Biochemist: The target is a DUF4326 domain-containing protein, with this sequence: MKPVRVQLSRKKGWKLPPNTVSVARPGRWGNPFSVAPDAVPGTPVGTRYTAMPSVAEAVAAYRRWLEASPEGQQLAAQAREALRGKNLSCWCPLDGPCHAEVLLDIANR

The starting minibinder is: GPSFNPAFGVSEAQFAEYERLQLEYINLAADNGDEILPDVSVAEYEAMSLPPLRALVRLIRRRVEEVARRQ

Predicted starting complex, target first:
């Protein structure tokens, strides 16, 4: 079976499927590009994140960072080793953009 | 400065702890319903550093225990 995105839930009875890893913040796989529509894009938000105007733009920035930066390429190499063949879960709706899709692409090439 | 992944200020041991607490938070909610959760949005929870995240999970465990004792 091809690995898929899974949406996390806080509802009673919901269960993380087998063979599934969370890629949500604040873990290592979390997208450091965070939606902050009132901030100048590319500026710091708190101590850990970089402002983006929308989820779609945050996901696009994450992909560029993973492909183009030394730190991002190191994380991408870790993802290929740790996340290959695993379903990836985040809070994002399944019908919308999510950095989990970027990690699925990178880890399962 | 680079566009920042939280990994750059966080050790491997700290990431392991974040990930363990995150999974425990999810499992406690799933087993007990979201009414035992504090009034913390998903966005607020995602922004937590380790001390508040530890405190959050401890609070939820206490609430689960209190509910169990009443039954």

Structural biologist: All the structures and effects here come from computational predictions assessed at the interface, not from measurements.

Biochemist: What happens with p.Phe15Trp and p.Leu37Tyr in the binder?

Structural biologist: Together they are predicted to be beneficial, making this candidate the running best. In the binder's first helix, Phe15 rests against target Gly27 and Arg28, and the larger tryptophan also reaches target Arg48. Loop residue 37 lies against target Arg10 either way. Elsewhere, binder Gln22 gains contact with target Pro26, while hydrogen bonds to target Ser22 and Arg48 disappear. The broader ring may help, but neither change is isolated.

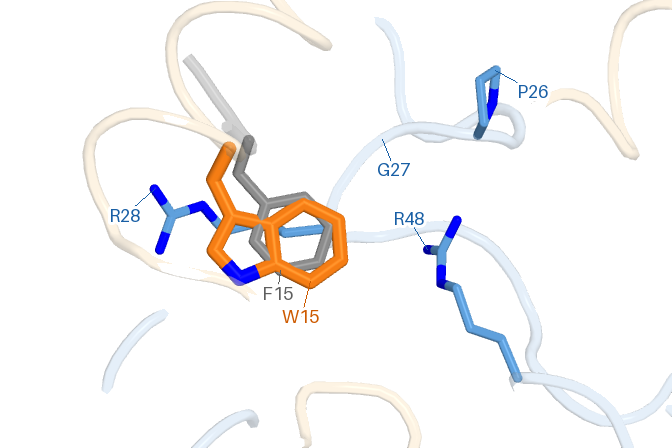
Binder p.Phe15Trp, with the old side chain gray and the new one orange, beside target Pro26, Gly27, Arg28 and Arg48 in blue. These views use one predicted model apiece and draw its polar contacts as dashes; some don't hold up in repeat predictions, and the text doesn't count them.

Biochemist: What about adding p.Phe4Trp and p.Met48Trp?

Structural biologist: That is predicted to be strongly deleterious. Binder Phe4 nestles among target Pro32, Phe33, Thr50 and Trp65, while binder Met48, in another loop, only grazes target Pro26 and Arg48. With both tryptophans, the binder cannot be placed reliably. Excess bulk is a plausible cause, at either position.

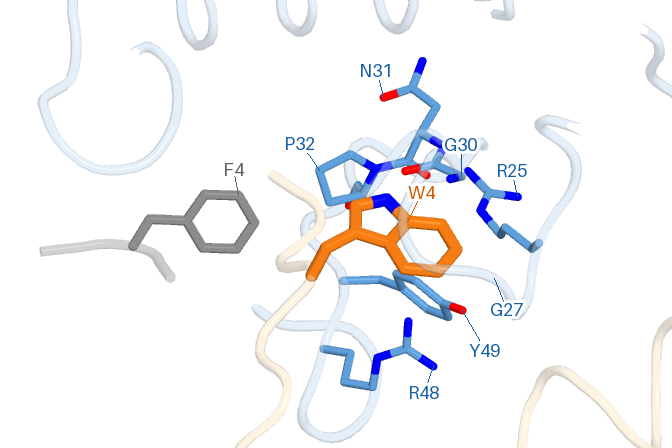
Binder p.Phe4Trp overlaid on the earlier pose, near target Pro32, Arg48 and Tyr49.

Biochemist: And p.Phe4Asn with p.Glu19Gln?

Structural biologist: This pair is also predicted to be highly deleterious. Binder Asn4 keeps none of the phenylalanine's packing, and nearby Pro6 lets go of target Pro32. In the first helix, Glu19's salt bridge to target Arg28 gives way to a glutamine that merely brushes target Trp29. A small polar residue probably suits the aromatic patch poorly, though the lost charge may contribute.

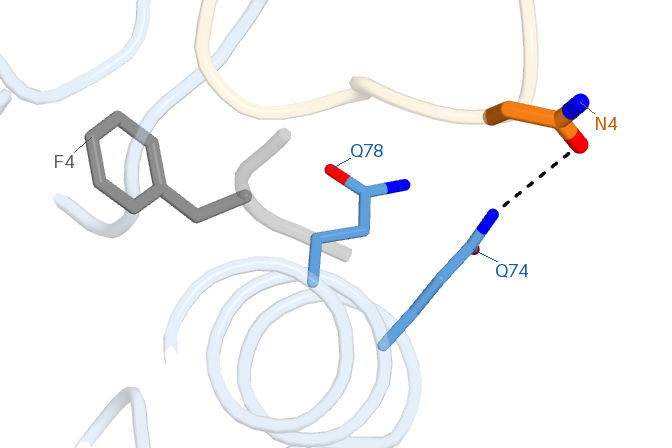
Binder p.Phe4Asn near target Gln74 and Gln78, with the earlier binder overlaid on this candidate's pose.

Biochemist: How do p.Pro6Trp and p.Leu53Val fare?

Structural biologist: They are predicted to be severely deleterious. The binder's Pro6 sits against target Pro32 and Trp65, whereas Leu53, in its third helix, hardly reaches target Pro26. No trustworthy arrangement emerges for the candidate. Proline's compact, rigid ring may shape the loop around binder Phe4, although the valine could also disturb the fold.

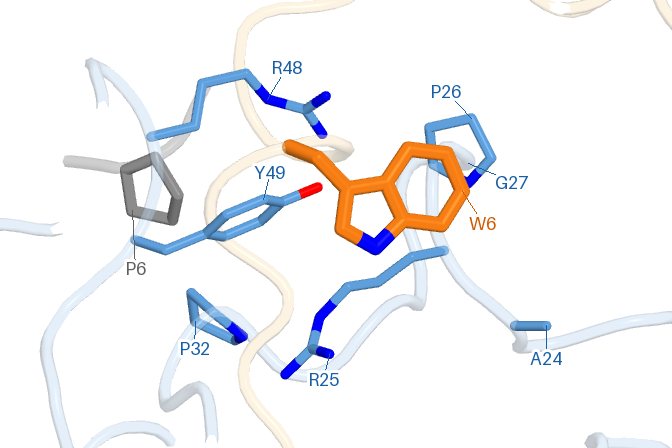
Binder p.Pro6Trp superimposed on the earlier pose, near target Pro26, Pro32 and Arg48.

Biochemist: What do p.Tyr37Asp and p.Glu46Val do?

Structural biologist: Their effect is predicted to be strongly deleterious. Binder Tyr37 leans on target Arg10. Glu46, in the binder's second helix, lies against target Arg25 and Trp91 and makes a backbone hydrogen bond to target Tyr49. The candidate's placement is too uncertain to assign contacts. Valine removes a negative charge beside an arginine and is less comfortable in helices, but losing the tyrosine ring could matter too.

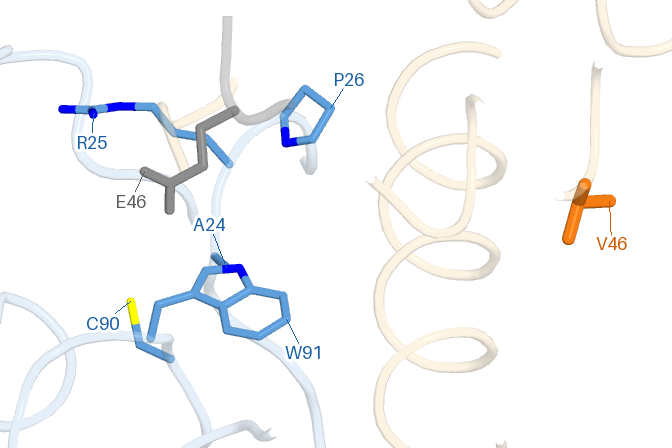
Binder p.Glu46Val overlaid on the earlier pose, beside target Arg25, Pro26 and Trp91.

Biochemist: What about p.Ala30Gly?

Structural biologist: It is predicted to be strongly beneficial and joins the running best. Both alanine and glycine at this first-helix position form a backbone-to-backbone hydrogen bond with target Gly13. Binder Ile26 trades target Leu8 for Trp91, and binder Pro6 gains a backbone hydrogen bond to target Arg48. Removing the methyl group may let the helix settle against the target loop, though the local contact alone doesn't explain so large a gain.

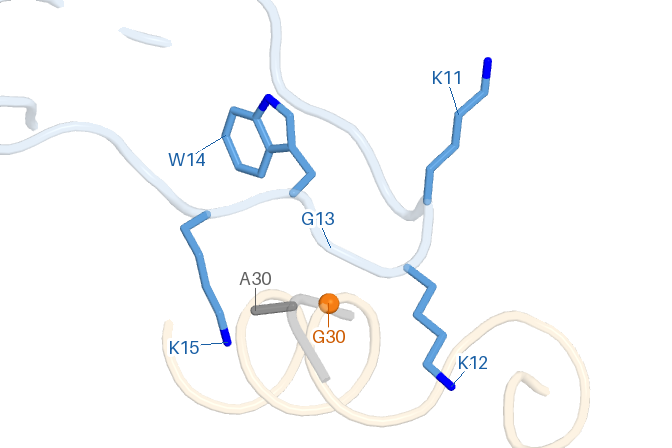
Binder p.Ala30Gly beside target Lys12, Gly13 and Trp14.

Biochemist: And p.Ile26Val with p.Met48Glu?

Structural biologist: This candidate is predicted to be highly deleterious. Binder Ile26 fits against target Trp14 and Trp91, and binder Met48 skims target Pro26. Neither replacement holds a steady contact, and the binder adopts a different pose. Valine may be too short to span the tryptophans, but its effect cannot be separated from that of the new charge.

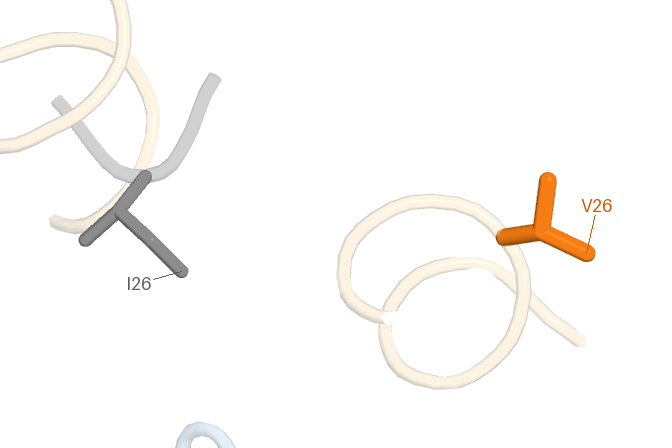
Binder p.Ile26Val, with the earlier binder overlaid on this candidate's pose and no target residue close enough to draw.

Biochemist: How does p.Asn32Tyr fare?

Structural biologist: It is predicted to be neutral, so the running best stands. Either side chain at this first-helix position only grazes target Lys12, which may be why the ring adds little. Binder Tyr18 gains a hydrogen bond to target Arg48, and binder Ile26 regains target Leu8, without a clear benefit.

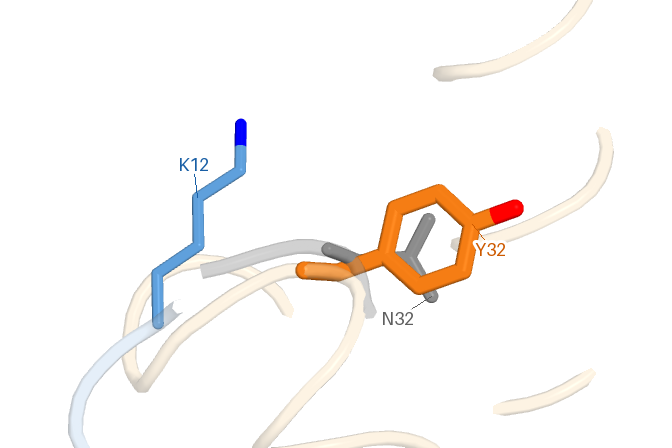
Binder p.Asn32Tyr near target Lys12.

Biochemist: What comes of p.Glu12Gly and p.Glu19Asp?

Structural biologist: These first-helix changes are predicted to be deleterious. Glycine removes the salt bridge from binder Glu12 to target Arg28. Binder Glu19 has no steady contact in the running best, and aspartate only brushes target Gly27 and Arg28. Binder Gln22 also loses hydrogen bonds to the backbone of target Ala24 and Arg25, gaining one to target Ser22. The missing charge pair and glycine's flexibility could both contribute.

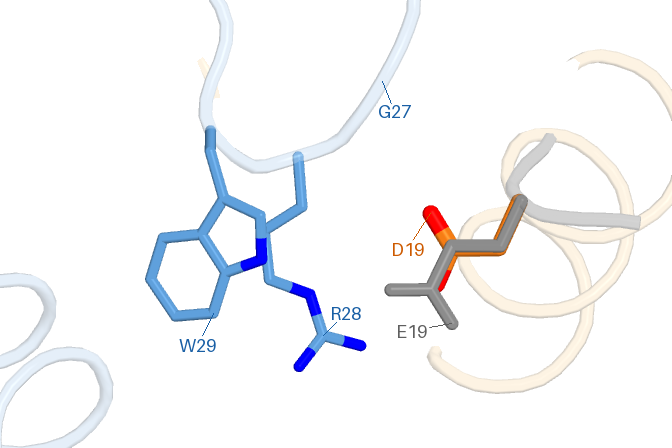
Binder p.Glu19Asp near target Gly27, Arg28 and Trp29.

Biochemist: What about p.Gln22Lys with p.Tyr25Glu?

Structural biologist: The combination is predicted to be severely deleterious. From the binder's first helix, Gln22 hydrogen-bonds to the backbone of target Ala24, Arg25 and Gly27 and rests on target Pro26. Lysine keeps only the Ala24 bond. Binder Tyr25 hydrogen-bonds to target Arg10 and lies against both it and target Trp91, whereas glutamate makes no lasting contact. The binder shifts, loosening its Phe4 loop. A charge complementary to arginine apparently isn't enough to replace these interactions.

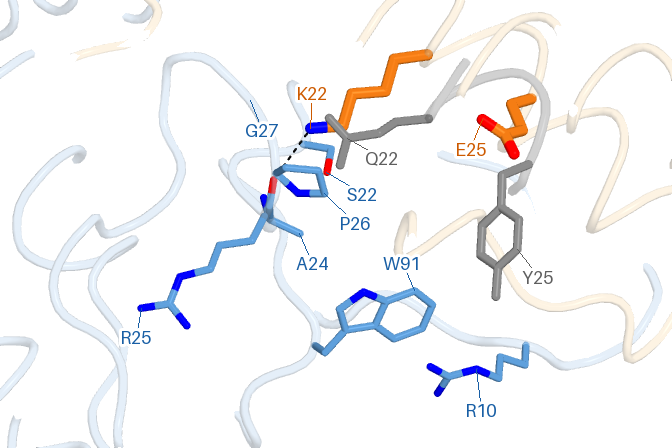
Binder p.Gln22Lys and p.Tyr25Glu with target Arg10, Ala24, Arg25, Gly27 and Trp91.

Biochemist: And p.Tyr25Glu paired with p.Ile26Met?

Structural biologist: That too is predicted to be strongly deleterious. The original residues cover target Arg10, Trp14 and Trp91, and their replacements leave no dependable pose. Both candidates carrying Glu25 fare badly, which suggests the tyrosine matters, although each includes another change.

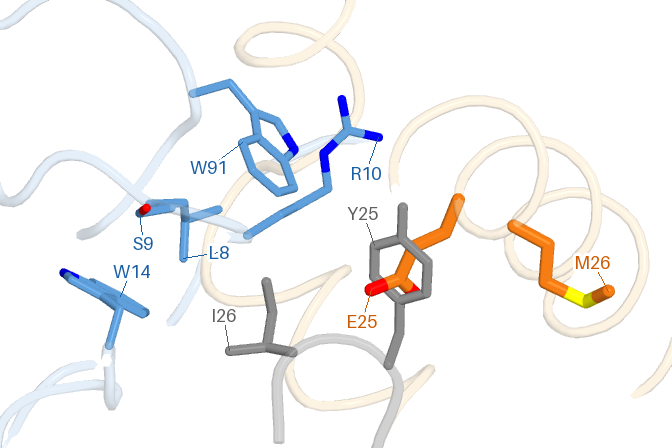
Binder p.Tyr25Glu and p.Ile26Met overlaid on the earlier pose, near target Leu8, Arg10, Trp14 and Trp91.

Biochemist: What happens with p.Asn32Tyr and p.Tyr37Leu?

Structural biologist: They are predicted to be beneficial, and both enter the running best. Binder Tyr32 just skims target Lys12, as asparagine does, and the restored Leu37 takes over the packing against target Arg10. Binder Ile26 picks up target Leu8. Since p.Asn32Tyr alone is neutral and also brings that Leu8 contact, leucine probably supplies the gain, alone or with Tyr32. The contacts don't reveal why.

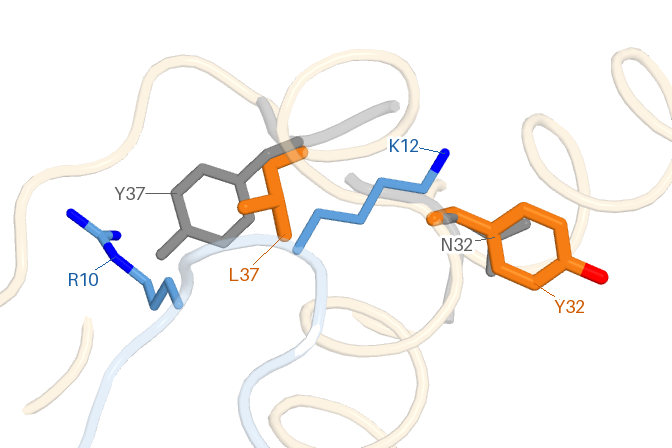
Binder p.Tyr37Leu and p.Asn32Tyr with target Arg10 and Lys12.

Biochemist: How about p.Phe4Ser and p.Ala29Phe?

Structural biologist: This pair is predicted to be highly deleterious. Serine gives up all of binder Phe4's packing and its backbone hydrogen bond to target Trp65. First-helix position 29 touches target Arg10 as either alanine or phenylalanine. Binder Ile26 loses target Trp91, and new contacts, including binder Pro2 against target Phe33, don't compensate. As with asparagine, losing the ring at position 4 is a likely cause.

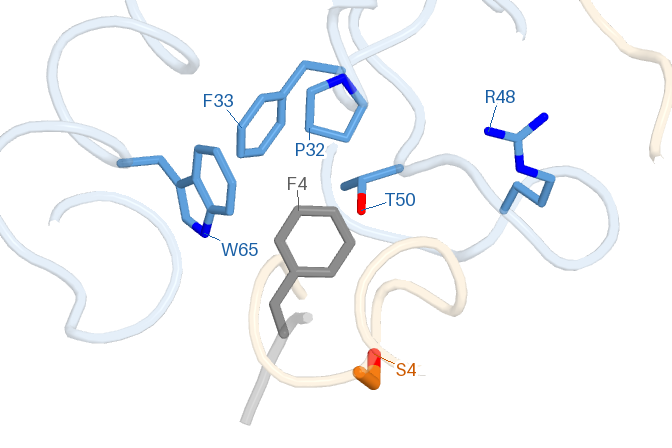
Binder p.Phe4Ser with target Pro32, Phe33, Thr50 and Trp65.

Biochemist: What do p.Gln22Met and p.Leu37Gln do?

Structural biologist: They are predicted to be neutral and aren't carried forward. Binder Met22 lacks glutamine's hydrogen bonds but lies against target Pro26 and Gly27, while binder Gln37 maintains the contact with target Arg10. Binder Tyr25 loses its packing against target Trp91. Nonpolar contact at position 22 may offset the missing bonds.

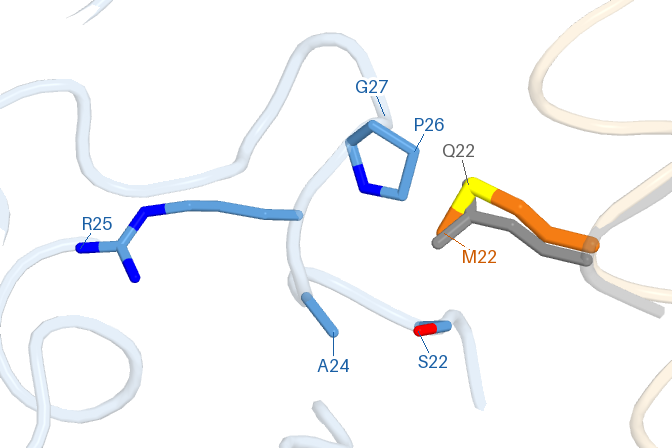
Binder p.Gln22Met beside target Ala24, Arg25, Pro26 and Gly27.

Biochemist: And p.Ala16Arg with p.Asn27Glu?

Structural biologist: Again the effect is predicted to be neutral, leaving the running best in place. Neither first-helix position steadily engages the target before or after, which probably explains the tolerance for charge. Binder Phe4 loses target Thr50, and binder Gln22 its bond to target Ala24, at no evident cost.

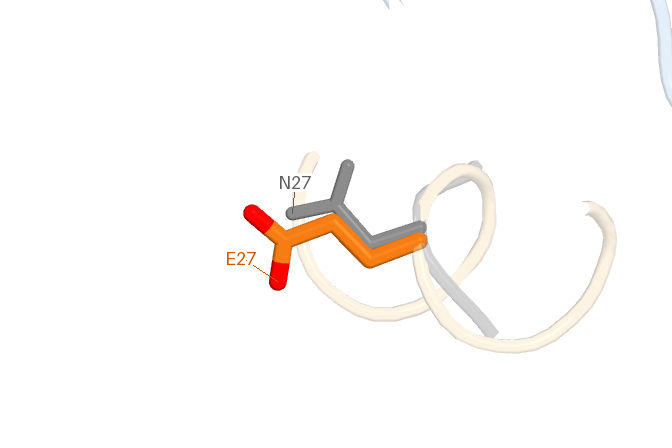
Binder p.Asn27Glu, with no target residue near enough to show.

Biochemist: How do p.Pro6Ser and p.Ala29Asn fare?

Structural biologist: Together they are predicted to be strongly deleterious. Binder Ser6 loses proline's contacts with target Pro32 and Trp65. Binder Ala29 rests on target Arg10, but asparagine only grazes target Lys15. The pose shifts, and binder Phe4 loses much of its hold. That fits a role for proline in organizing the loop, without excluding harm from the asparagine.

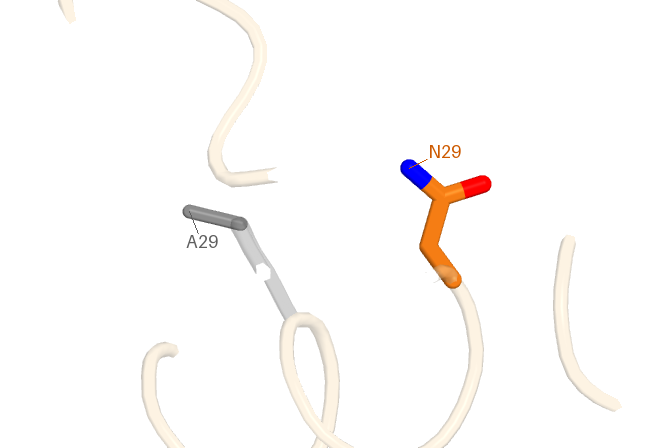
Binder p.Ala29Asn, with the earlier binder superimposed on this candidate's pose and no target residue within drawing range.

Biochemist: What about p.Met48Leu?

Structural biologist: This change is predicted to be neutral and isn't kept. Both side chains scarcely reach target Pro26, so this looks like a conservative swap at the edge of the interface, although binder Ile26 loses contact with target Leu8.

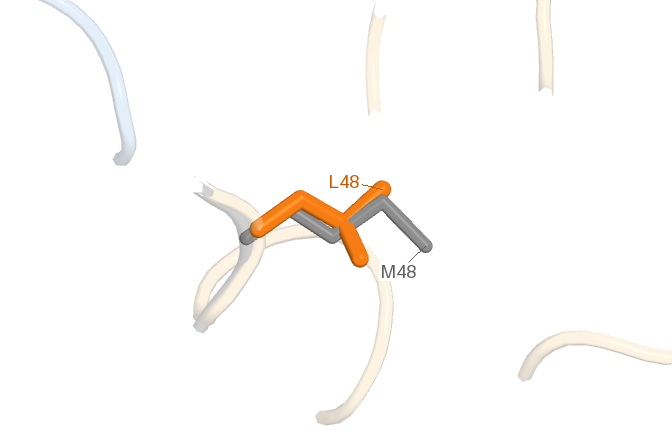
Binder p.Met48Leu, with no target residue close enough to draw.

Biochemist: And p.Trp15Asp with p.Glu46Asp?

Structural biologist: They are predicted to be severely deleterious. Binder Asp15 gains a salt bridge to target Arg28 and a hydrogen bond to its backbone, but loses tryptophan's packing against target Gly27 and Arg48. Binder Asp46 keeps glutamate's salt bridge to target Arg25 but loses target Trp91 and Tyr49. Binder Phe4 also sheds most of its packing. Charge pairing apparently cannot make up for the lost surface contact.

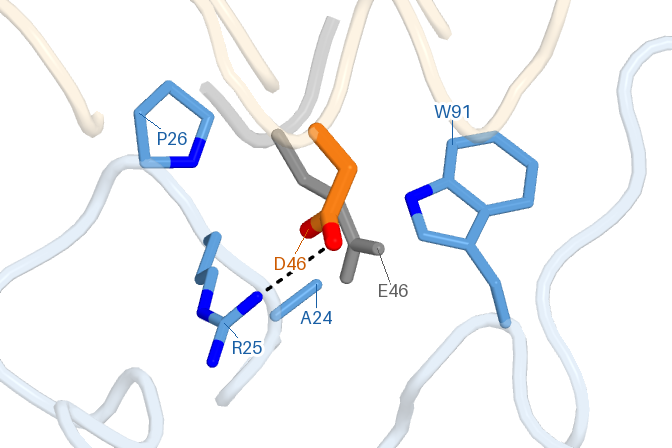
Binder p.Glu46Asp beside target Ala24, Arg25, Pro26 and Trp91.

Biochemist: Which candidate is best overall?

Structural biologist: The one carrying p.Phe15Trp, p.Ala30Gly and p.Asn32Tyr, with position 37 back to leucine. It ranks far above the start, and its interface is predicted with confidence. Its sequence is: GPSFNPAFGVSEAQWAEYERLQLEYINLAGDYGDEILPDVSVAEYEAMSLPPLRALVRLIRRRVEEVARRQ

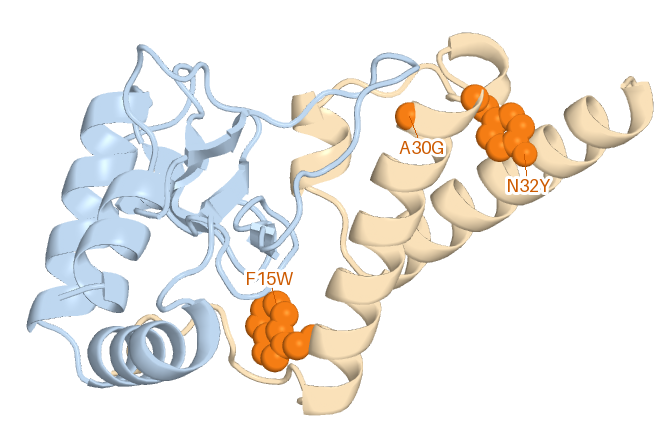
The whole final complex, with the target pale blue, the binder pale orange and side chains that differ from the start as orange spheres.

Biochemist: So what does this target want from a binder?

Structural biologist: The predictions favor Phe4 and Pro6 in the binder's opening loop, against the patch around target Pro32 and Trp65. Along the first helix, they favor Glu12 pairing with target Arg28, a broad aromatic ring at 15, and glutamine, or perhaps methionine, at 22 beside target Pro26. Binder Tyr25 and Ile26 then cover target Arg10, Trp14 and Trp91. Glycine at 30, against target Gly13, is the clearest individual preference. Further along the binder, Leu37 suits target Arg10, and Glu46 has the charge and length to reach both target Arg25 and Trp91.

Binder positions 16, 27 and 32 look tolerant, and 48 accepts leucine. The predictions disfavor short polar residues in place of the packing rings, tryptophan at 4 or 6, and shorter side chains at 12, 26 or 46, though all those warnings rest on paired changes.